# Nanobody binder to mRNA interferase from *Curtobacterium* sp. Leaf261

Target, mRNA interferase (possibly one domain of it), numbered sequentially along the chain shown: MVIRRGDVHWARLTQTDGLVKRRPVLVVQADRFNRSRIGSVLVVPLTSNTAAGEYPGNVFVPSSVSGLARDSVVTTPEVRSLQRHEVDERIAELPLSLVRDVDRGLRLVLGL

Starting nanobody, numbered the same way: EVQLVESGGGLVQAGGSLRLSCVASGIASISSIMAWYRQPPGNERDWVATIYRDNTFYADSVKGRFTVSRDNAKNTLYLQMNSLEPEDTATYYCWDYKRKIWGQGTLVTVSS

This is the structural model for those sequences.
């Protein structure tokens, strides 16, 4: 399976209660690391709480773009590190305009 | 007190154009995420277009023919509809994702 920055994947996320939940995530790790032997992948989860799209740094993604059943928001403060085997099938590739919005959001929330 | 009011609907022949407006009142500014939906006679409400900041998204059935835009100074959302087809006949609604409110709708009838 090929992992690329800007792709939306299903992923297995461990919740605070210890249960594993299948959630959509956006790959934000640079492709030079994705192509390397590193065992981890940096991702940001998507939420169906579309009001979150108003928060600075977050990015609204319509269902027609994400391939998900519902509109969603990339929650840029929620950067997660997953093992490669926890990243499942690709759902869609985001258009470059939204990837650029995510880039700006990550810079904002990370103080860069 | 916050209200969305659509206007600009009417009867038009196939191949014609219409421009719909959705004026928001009772708020200082419209939400960064706004959409147009339409409900064909006897059918469910279907997504048409979404505007989010500088990004626009369209249902496949309207791509290349419809353009969503907004004027923040006038608290107004627009839908320019060109090359209208009889299948575009519907009541058109604007939607505010943040406030979760609908407009009252404006009827568009496209005759062959």
């Amino acid at each position: 399976m090929v992992i690329r920055r800007g792709d939306v994947h299903w992923a297995r996320l461990t919740q605070t209660d210890g249960l594993v939940k299948r959630r959509p995530v956006l790959v934000v790790q640079a492709d030079r690391f994705n192509r390397s032997r590193i065992g981890s992948v940096l991702v940001v989860p998507l939420t169906s709480n579309t009001a979150a799209g108003e928060y600075p740094g977050n990015v609204f993604v319509p269902s027609s773009v994400s391939g998900l059943a519902r509109d969603s928001v990339v929650t840029t403060p929620e950067v997660r590190s997953l093992q490669r085997h926890e990243v499942d099938e690709r759902i869609a590739e985001l258009p470059l305009s939204l990837v650029r919005d995510v880039d700006r959001g990550l810079r904002l929330v990370l103080g860069l | 007190e916050v209200q969305l009011v659509e206007s600009g609907g009417g009867l038009v022949q196939a191949g014609g154009s219409l421009r719909l407006s959705c004026v928001a009142s009772g708020i200082a500014s419209i939400s960064s995420i706004m959409a147009w939906y339409r409900q064909p006679p006897g059918n469910e409400r279907d997504w048409v277009a979404t505007i989010y900041r500088d990004n626009t998204f369209y249902a496949d059935s309207v791509k290349g023919r419809f353009t969503v835009s907004r004027d923040n100074a006038k608290n107004t959302l627009y839908l320019q509809m060109n090359s209208l087809e009889p299948e575009d006949t519907a009541t058109y609604y604007c939607w505010d994702y943040k406030r979760k409110i609908w407009g009252q709708g404006t009827l568009v009838t496209v005759s062959s």

The structures and the effects on binding described here are all computed, not measured: each effect is a call that rests on how a structure prediction model scores the interface.

## CDR1, CDR2 and CDR3 around F60

The first candidate carries two replacements, S31G in CDR1 and Y52W in CDR2. In the starting design neither residue has a dependable contact to describe, because the model does not settle on a placement for the nanobody. With both replacements, predicted affinity is higher, and this becomes the working design. The binder's W52 now lies against the target's V59, F60 and D101, while G31 only grazes the target's E54. Tryptophan's broad aromatic surface probably suits the nonpolar V59 and F60, though the pair is not tested apart.

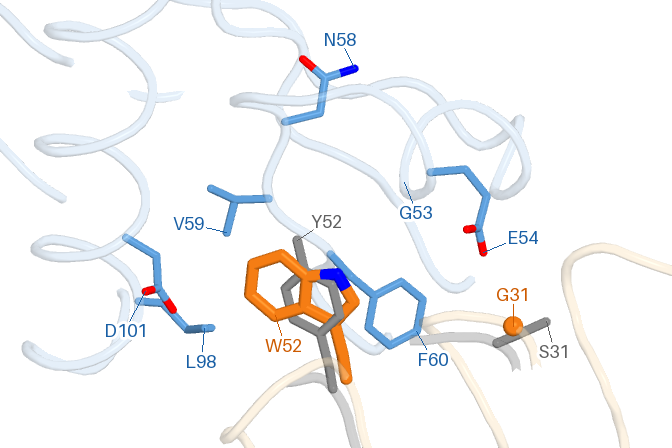
The binder's Y52W and S31G near the target's V59, F60 and D101, with the old side chains in gray, the new ones in orange and the target's residues in blue. These views use one predicted model apiece and draw its polar contacts as dashes; a bond that most other predictions lack is treated as absent in the text.

The next candidate combines G31S and I33T in CDR1 with Y97D in CDR3. In the working design, G31 has its slight contact with the target's E54, I33 rests against F60, and Y97 covers the target's T50 and F60 while hydrogen bonding to D71. Predicted affinity drops sharply, and the working design stays as it is. The model finds no reliable placement for this variant. A likely contributor is the aspartate at 97, which puts a negative charge where the target already has one in D71; threonine also offers F60 less nonpolar surface than isoleucine.

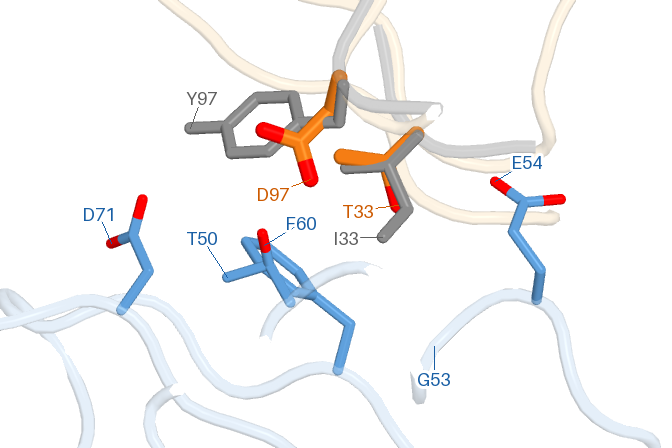
The binder's Y97D and I33T, laid onto the earlier design's pose, near the target's T50, F60 and D71.

Another candidate has G31S, W52Y and N55R, the last two in CDR2. Here W52 is the residue against V59, F60 and D101, and N55 hydrogen bonds to the target's D101. Predicted binding is reduced, so none of the three is kept. The contacts at all three positions are no longer reliably placed. Tyrosine is aromatic too, but smaller than tryptophan, which may cost some contact with V59 and F60. Arginine could in principle pair with the acidic D101, and the contacts do not explain why it brings no visible benefit.

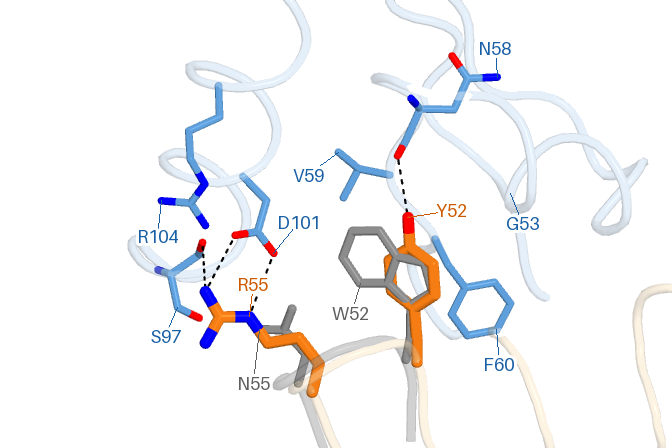
The binder's W52Y and N55R near the target's V59, F60, D101 and R104.

## CDR1 by E54 and F60

This candidate joins S32F in CDR1, N55A in CDR2 and Y97W in CDR3. S32 hydrogen bonds to the target's E54 through both its backbone and its side chain, N55 hydrogen bonds to D101, and Y97 holds its place against T50 and F60 with a hydrogen bond to D71. Predicted affinity is much lower, and the working design is unchanged. No dependable contact remains at the three positions. Phenylalanine and alanine have no side-chain group that can hydrogen bond, so the polar links to E54 and D101 are plausible losses; the share due to the larger tryptophan cannot be told.

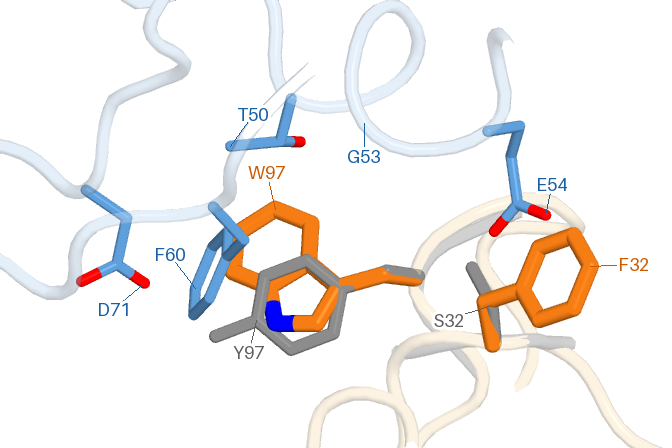
The binder's Y97W and S32F, laid onto the earlier design's pose, near the target's T50, E54, F60 and D71.

Two neighbours in CDR1 change next: S32T and I33P. S32 is the residue bound to the target's E54, and I33 the one resting against F60. Predicted binding is reduced, and both replacements are dropped. Neither new residue has a contact the model is sure of. Threonine keeps a hydroxyl, so polarity alone does not account for the result. Proline restricts the backbone and may disturb the loop, but the two changes are not separated.

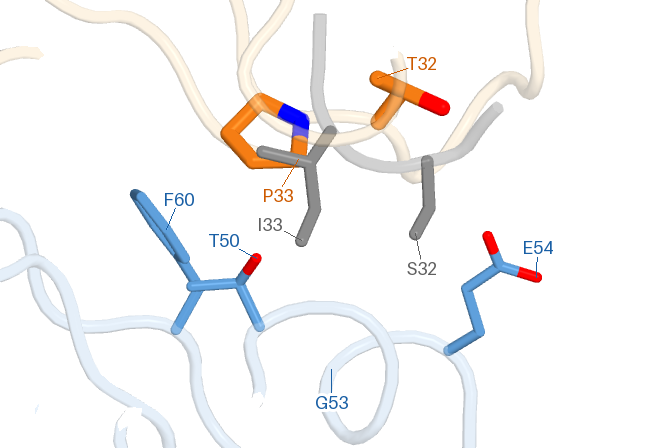
The binder's I33P and S32T near the target's T50, E54 and F60.

Asparagine then appears twice in one candidate, as I33N in CDR1 and W52N in CDR2. Both old residues touch the target's F60, and W52 also reaches V59 and D101. Predicted affinity decreases by a large margin, and the working design stands. The model loses its confident placement of the nanobody. The probable reason is that a small polar side chain replaces a nonpolar one at two places facing F60, though how much each contributes is unknown.

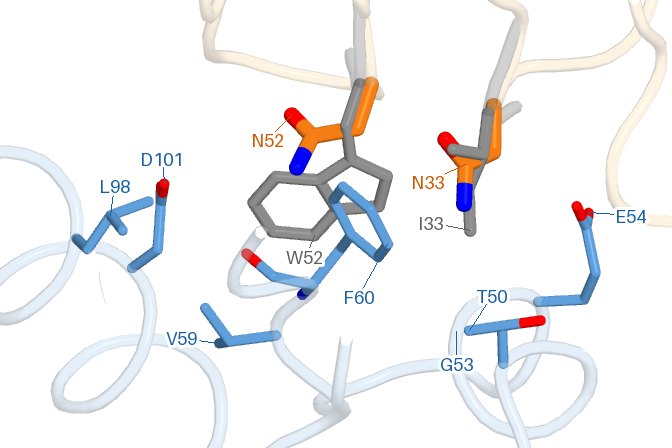
The binder's W52N and I33N, laid onto the earlier design's pose, near the target's V59, F60 and D101.

The following candidate pairs G31R in CDR1 with T50Y in CDR2. G31 makes only its slight contact with the target's E54, while the binder's T50 sits against F60. Predicted binding is far weaker, and neither replacement is carried forward. Both contacts disappear from the confident picture. Tyrosine is much bulkier than threonine and may not fit beside F60. Arginine carries a charge opposite to that of E54, so simple attraction does not rescue the pair.

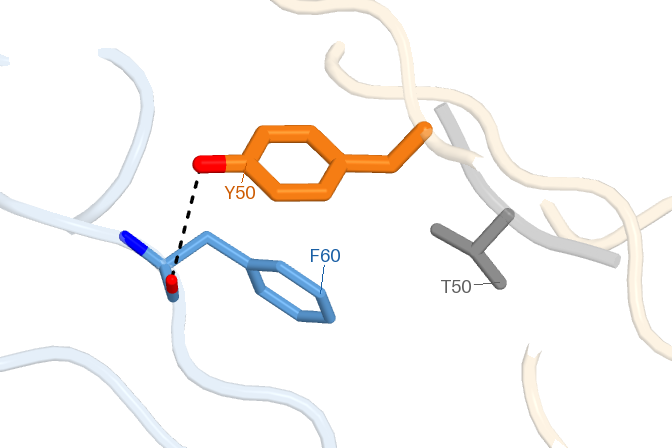
The binder's T50Y near the target's F60.

## CDR2 and CDR3, from D101 to D71

A single replacement comes next, N55H in CDR2. N55 hydrogen bonds to the target's D101 and has no other contact listed. Predicted affinity increases, and the working design now carries H55. The histidine keeps a hydrogen bond to D101 and also lies against S97, L98 and D101. Its ring probably adds contact surface without giving up the polar link. Nearby, the binder's own D54 now sits close to D101, two negative charges that would be expected to repel, yet the overall prediction still improves.

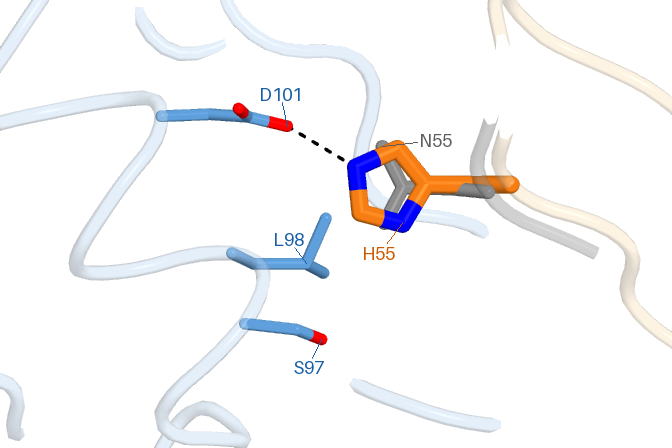
The binder's N55H near the target's S97, L98 and D101.

G31Y in CDR1, T50S in CDR2 and Y97F in CDR3 make up the next candidate. G31 grazes the target's E54, the binder's T50 touches F60, and Y97 now contacts the target's T50, F60 and D71, with its hydrogen bond to D71 in place. Predicted affinity is much lower, and the working design keeps its original three residues. None of the new ones has a trustworthy contact. Phenylalanine retains the aromatic ring but lacks tyrosine's hydroxyl, so it cannot make the side-chain hydrogen bond to D71. That may matter, although the other two changes could contribute as well.

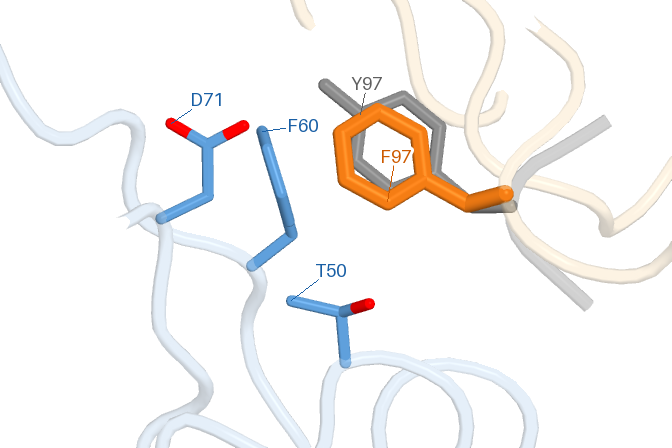
The binder's Y97F near the target's T50, F60 and D71.

Positions 31 and 52 change together again, this time as G31S and W52N. G31 has its marginal contact with the target's E54, and W52 spans V59, F60 and D101. Predicted binding is greatly reduced, and the working design does not move. Once more the model offers no firm placement. Asparagine is smaller, polar and without an aromatic ring, so it likely makes a poor substitute against V59 and F60. The part played by G31S remains open.

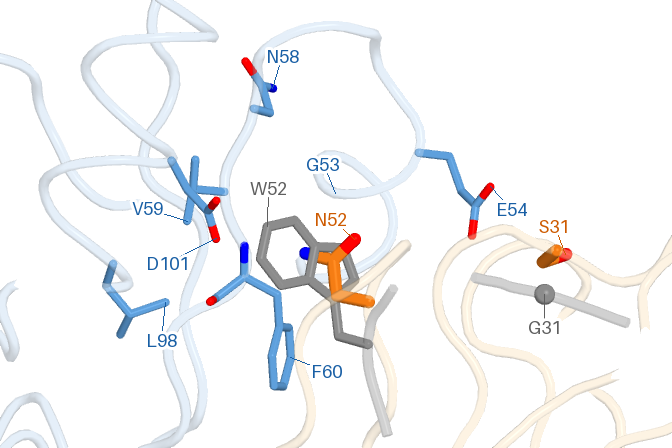
The binder's W52N and G31S near the target's E54, V59, F60 and D101.

## CDR1 at E54 and CDR2 at V65

S32N in CDR1 is tried alone. S32 hydrogen bonds to the target's E54 through its backbone and its side chain. Predicted binding is essentially unchanged, and the working design keeps S32. N32 makes both hydrogen bonds and also rests against E54. Asparagine is polar like serine and somewhat larger, which fits the preserved bonds and the added contact, but that contact brings no clear predicted gain.

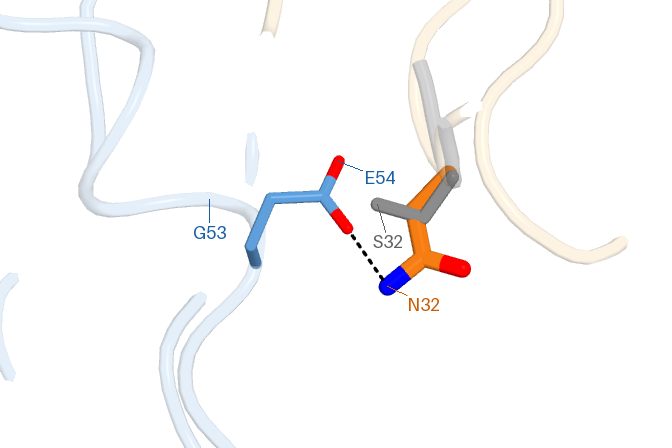
The binder's S32N near the target's G53 and E54.

The next candidate brings I30L in CDR1 with D54E and F57Y in CDR2. I30 has no lasting contact with the target, the binder's D54 sits near D101 with the same charge, and F57 lies against F60, P62 and V65. Predicted affinity is higher, and all three replacements enter the working design. L30 still has no steady contact, and E54 of the binder remains an acid close to D101. Y57 stays against P62 and V65 but is no longer listed against F60, and H55 loses its packing contact with D101. The contacts therefore do not explain the gain, which belongs to the three changes together.

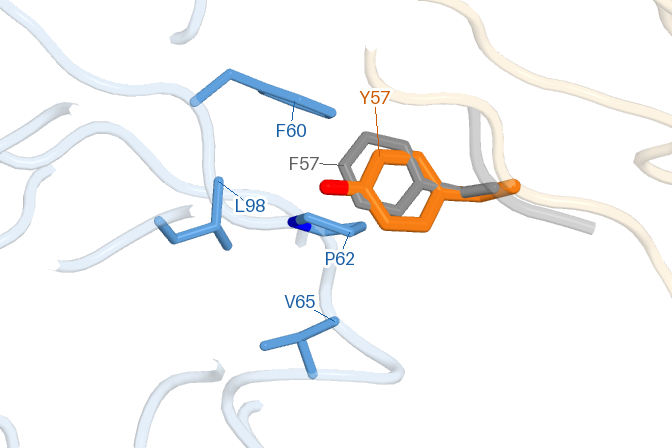
The binder's F57Y near the target's F60, P62 and V65.

In CDR1, S32I and I33V now arrive together. S32 has its two hydrogen bonds to the target's E54, and I33 rests against F60. Predicted binding is reduced, and the working design retains both old residues. I32 keeps the backbone hydrogen bond and touches E54, V33 still meets F60, and W52 gains a contact with L98. What is missing is the side-chain hydrogen bond at 32, which isoleucine cannot make. That loss is a reasonable suspect, while valine's slightly smaller side chain may also play a part.

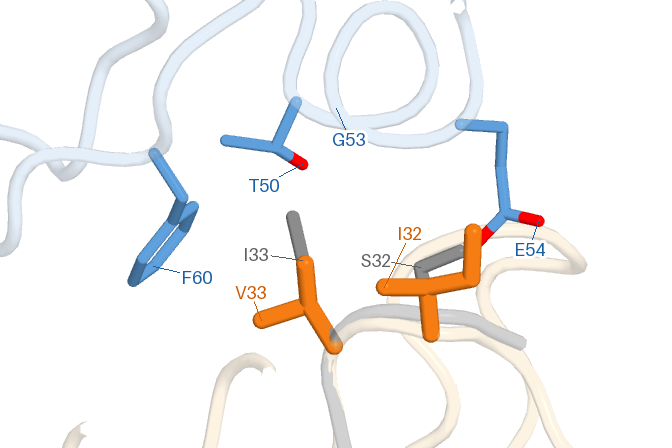
The binder's I33V and S32I near the target's T50, E54 and F60.

S32N returns, now joined by K100S in CDR3. S32 makes its paired hydrogen bonds to the target's E54, and K100 has just a faint contact with N49. Predicted affinity increases, and both replacements join the working design. The side chain of N32 now hydrogen bonds to the backbone of G53, its own backbone still bonds to E54, and the residue rests against E54. S100 has no steady contact. The extra reach of asparagine may help, but S32N alone makes no clear difference in the earlier background, and K100S is not tested separately.

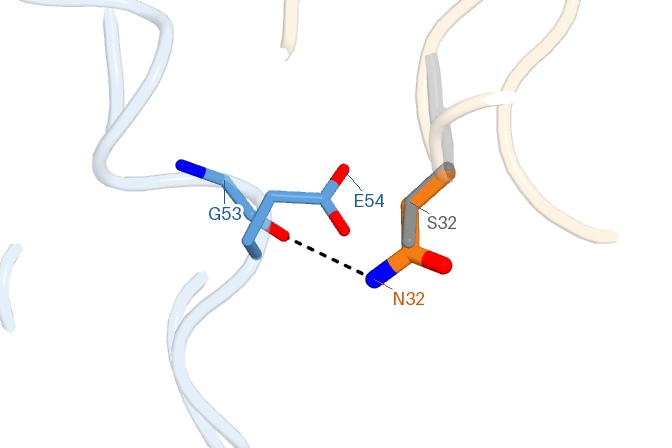
The binder's S32N near the target's G53 and E54.

## CDR2 and CDR3, from V65 to S97

Y57L in CDR2 is a lone replacement. Y57 lies against the target's F60, P62 and V65. Predicted affinity falls heavily, and the working design keeps Y57. The model no longer places the nanobody with confidence. Because nothing else changes, the effect belongs to this position. Leucine is nonpolar but has no aromatic ring, which suggests that a flat, larger side chain matters beside F60 and P62.

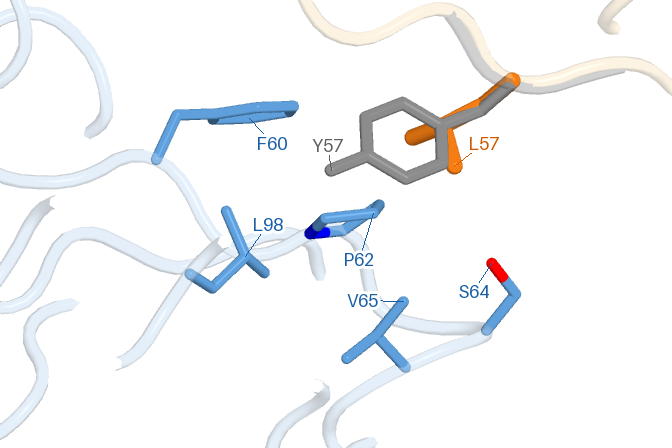
The binder's Y57L, laid onto the earlier design's pose, near the target's F60, P62 and V65.

Two positively charged residues change in the following candidate: R53E in CDR2 and K98Y in CDR3. R53 forms a salt bridge with the target's D101, although it also sits near the likewise positive R104, and K98 rests against the target's E54. Predicted binding is much poorer, and neither change is retained. Neither contact survives with confidence. Glutamate reverses the charge facing D101, so repulsion is a plausible cause. Tyrosine removes a positive charge beside E54, but its separate effect is unknown.

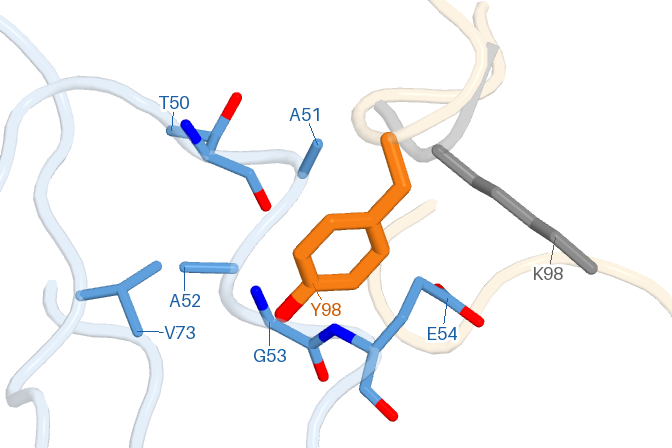
The binder's K98Y, laid onto the earlier design's pose, near the target's T50, G53 and E54.

G31N in CDR1 and H55Q in CDR2 form another candidate. G31 has its light touch on the target's E54, and H55 contacts S97 and L98 while hydrogen bonding to D101. Predicted affinity is far lower, and the working design keeps G31 and H55. No reliable contact is left at either position. Glutamine can hydrogen bond but lacks histidine's ring, so lost surface against S97 and L98 may contribute; G31N could also be involved.

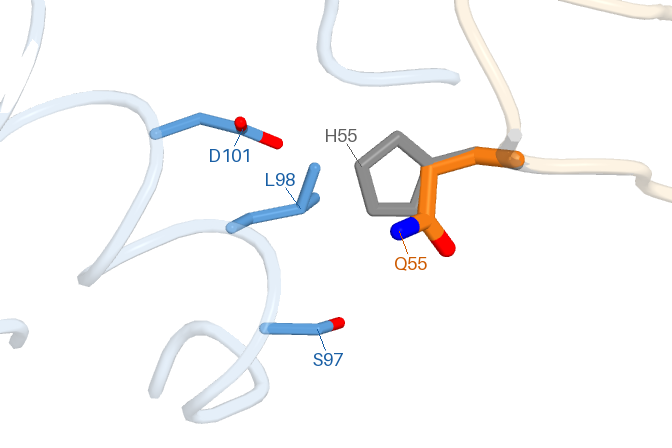
The binder's H55Q, laid onto the earlier design's pose, near the target's S97, L98 and D101.

## The complete interface

The overall best is the working design that carries L30, G31, N32, W52, E54, H55, Y57 and S100. Its predicted affinity is much higher than that of the starting nanobody, and the model places it with confidence.

Best design, complete sequence: EVQLVESGGGLVQAGGSLRLSCVASGIASLGNIMAWYRQPPGNERDWVATIWREHTYYADSVKGRFTVSRDNAKNTLYLQMNSLEPEDTATYYCWDYKRSIWGQGTLVTVSS

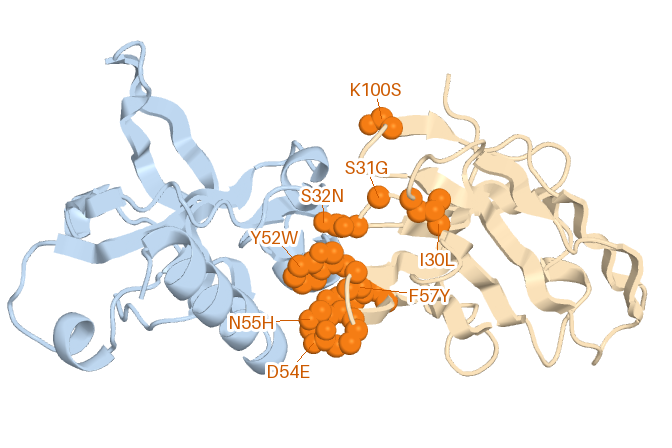
The whole complex, with the target in pale blue, the binder in pale orange and the side chains that differ from the start shown as orange spheres.

## What this target wants from a binder

The predictions favor a mostly aromatic and nonpolar centre around the target's F60, framed by polar and charged contacts. In the binder, W52 covers V59, F60, L98 and D101, and Y57 covers F60, P62 and V65. Position 57 gives the clearest lesson, since leucine alone costs a great deal of predicted affinity; an aromatic residue is favored there. At 52, tyrosine and asparagine appear only in weaker combinations, so tryptophan is the best-supported choice, not a proven requirement.

I33 and the binder's T50 also face F60. Keeping them is favored, because every alternative tried sits in a weaker candidate, though always with another change. The same caution applies to G31.

At 55, histidine is favored over asparagine by a direct comparison: it joins a hydrogen bond to D101 with contact against S97 and L98. At 32, a small polar residue suits the target's G53 and E54, with serine and asparagine close to equal when compared alone. Y97 supplies both an aromatic ring and a hydrogen bond to D71, and the aspartate, tryptophan and phenylalanine versions all fall in much weaker combinations.

Charge deserves attention too. The target shows acids at E54, D71 and D101, so positive residues such as R53 and K98 are sensible to keep, and new acids facing them are best avoided. The binder's own E54, near D101, shows that one such acid can be tolerated, while its individual effect remains unresolved.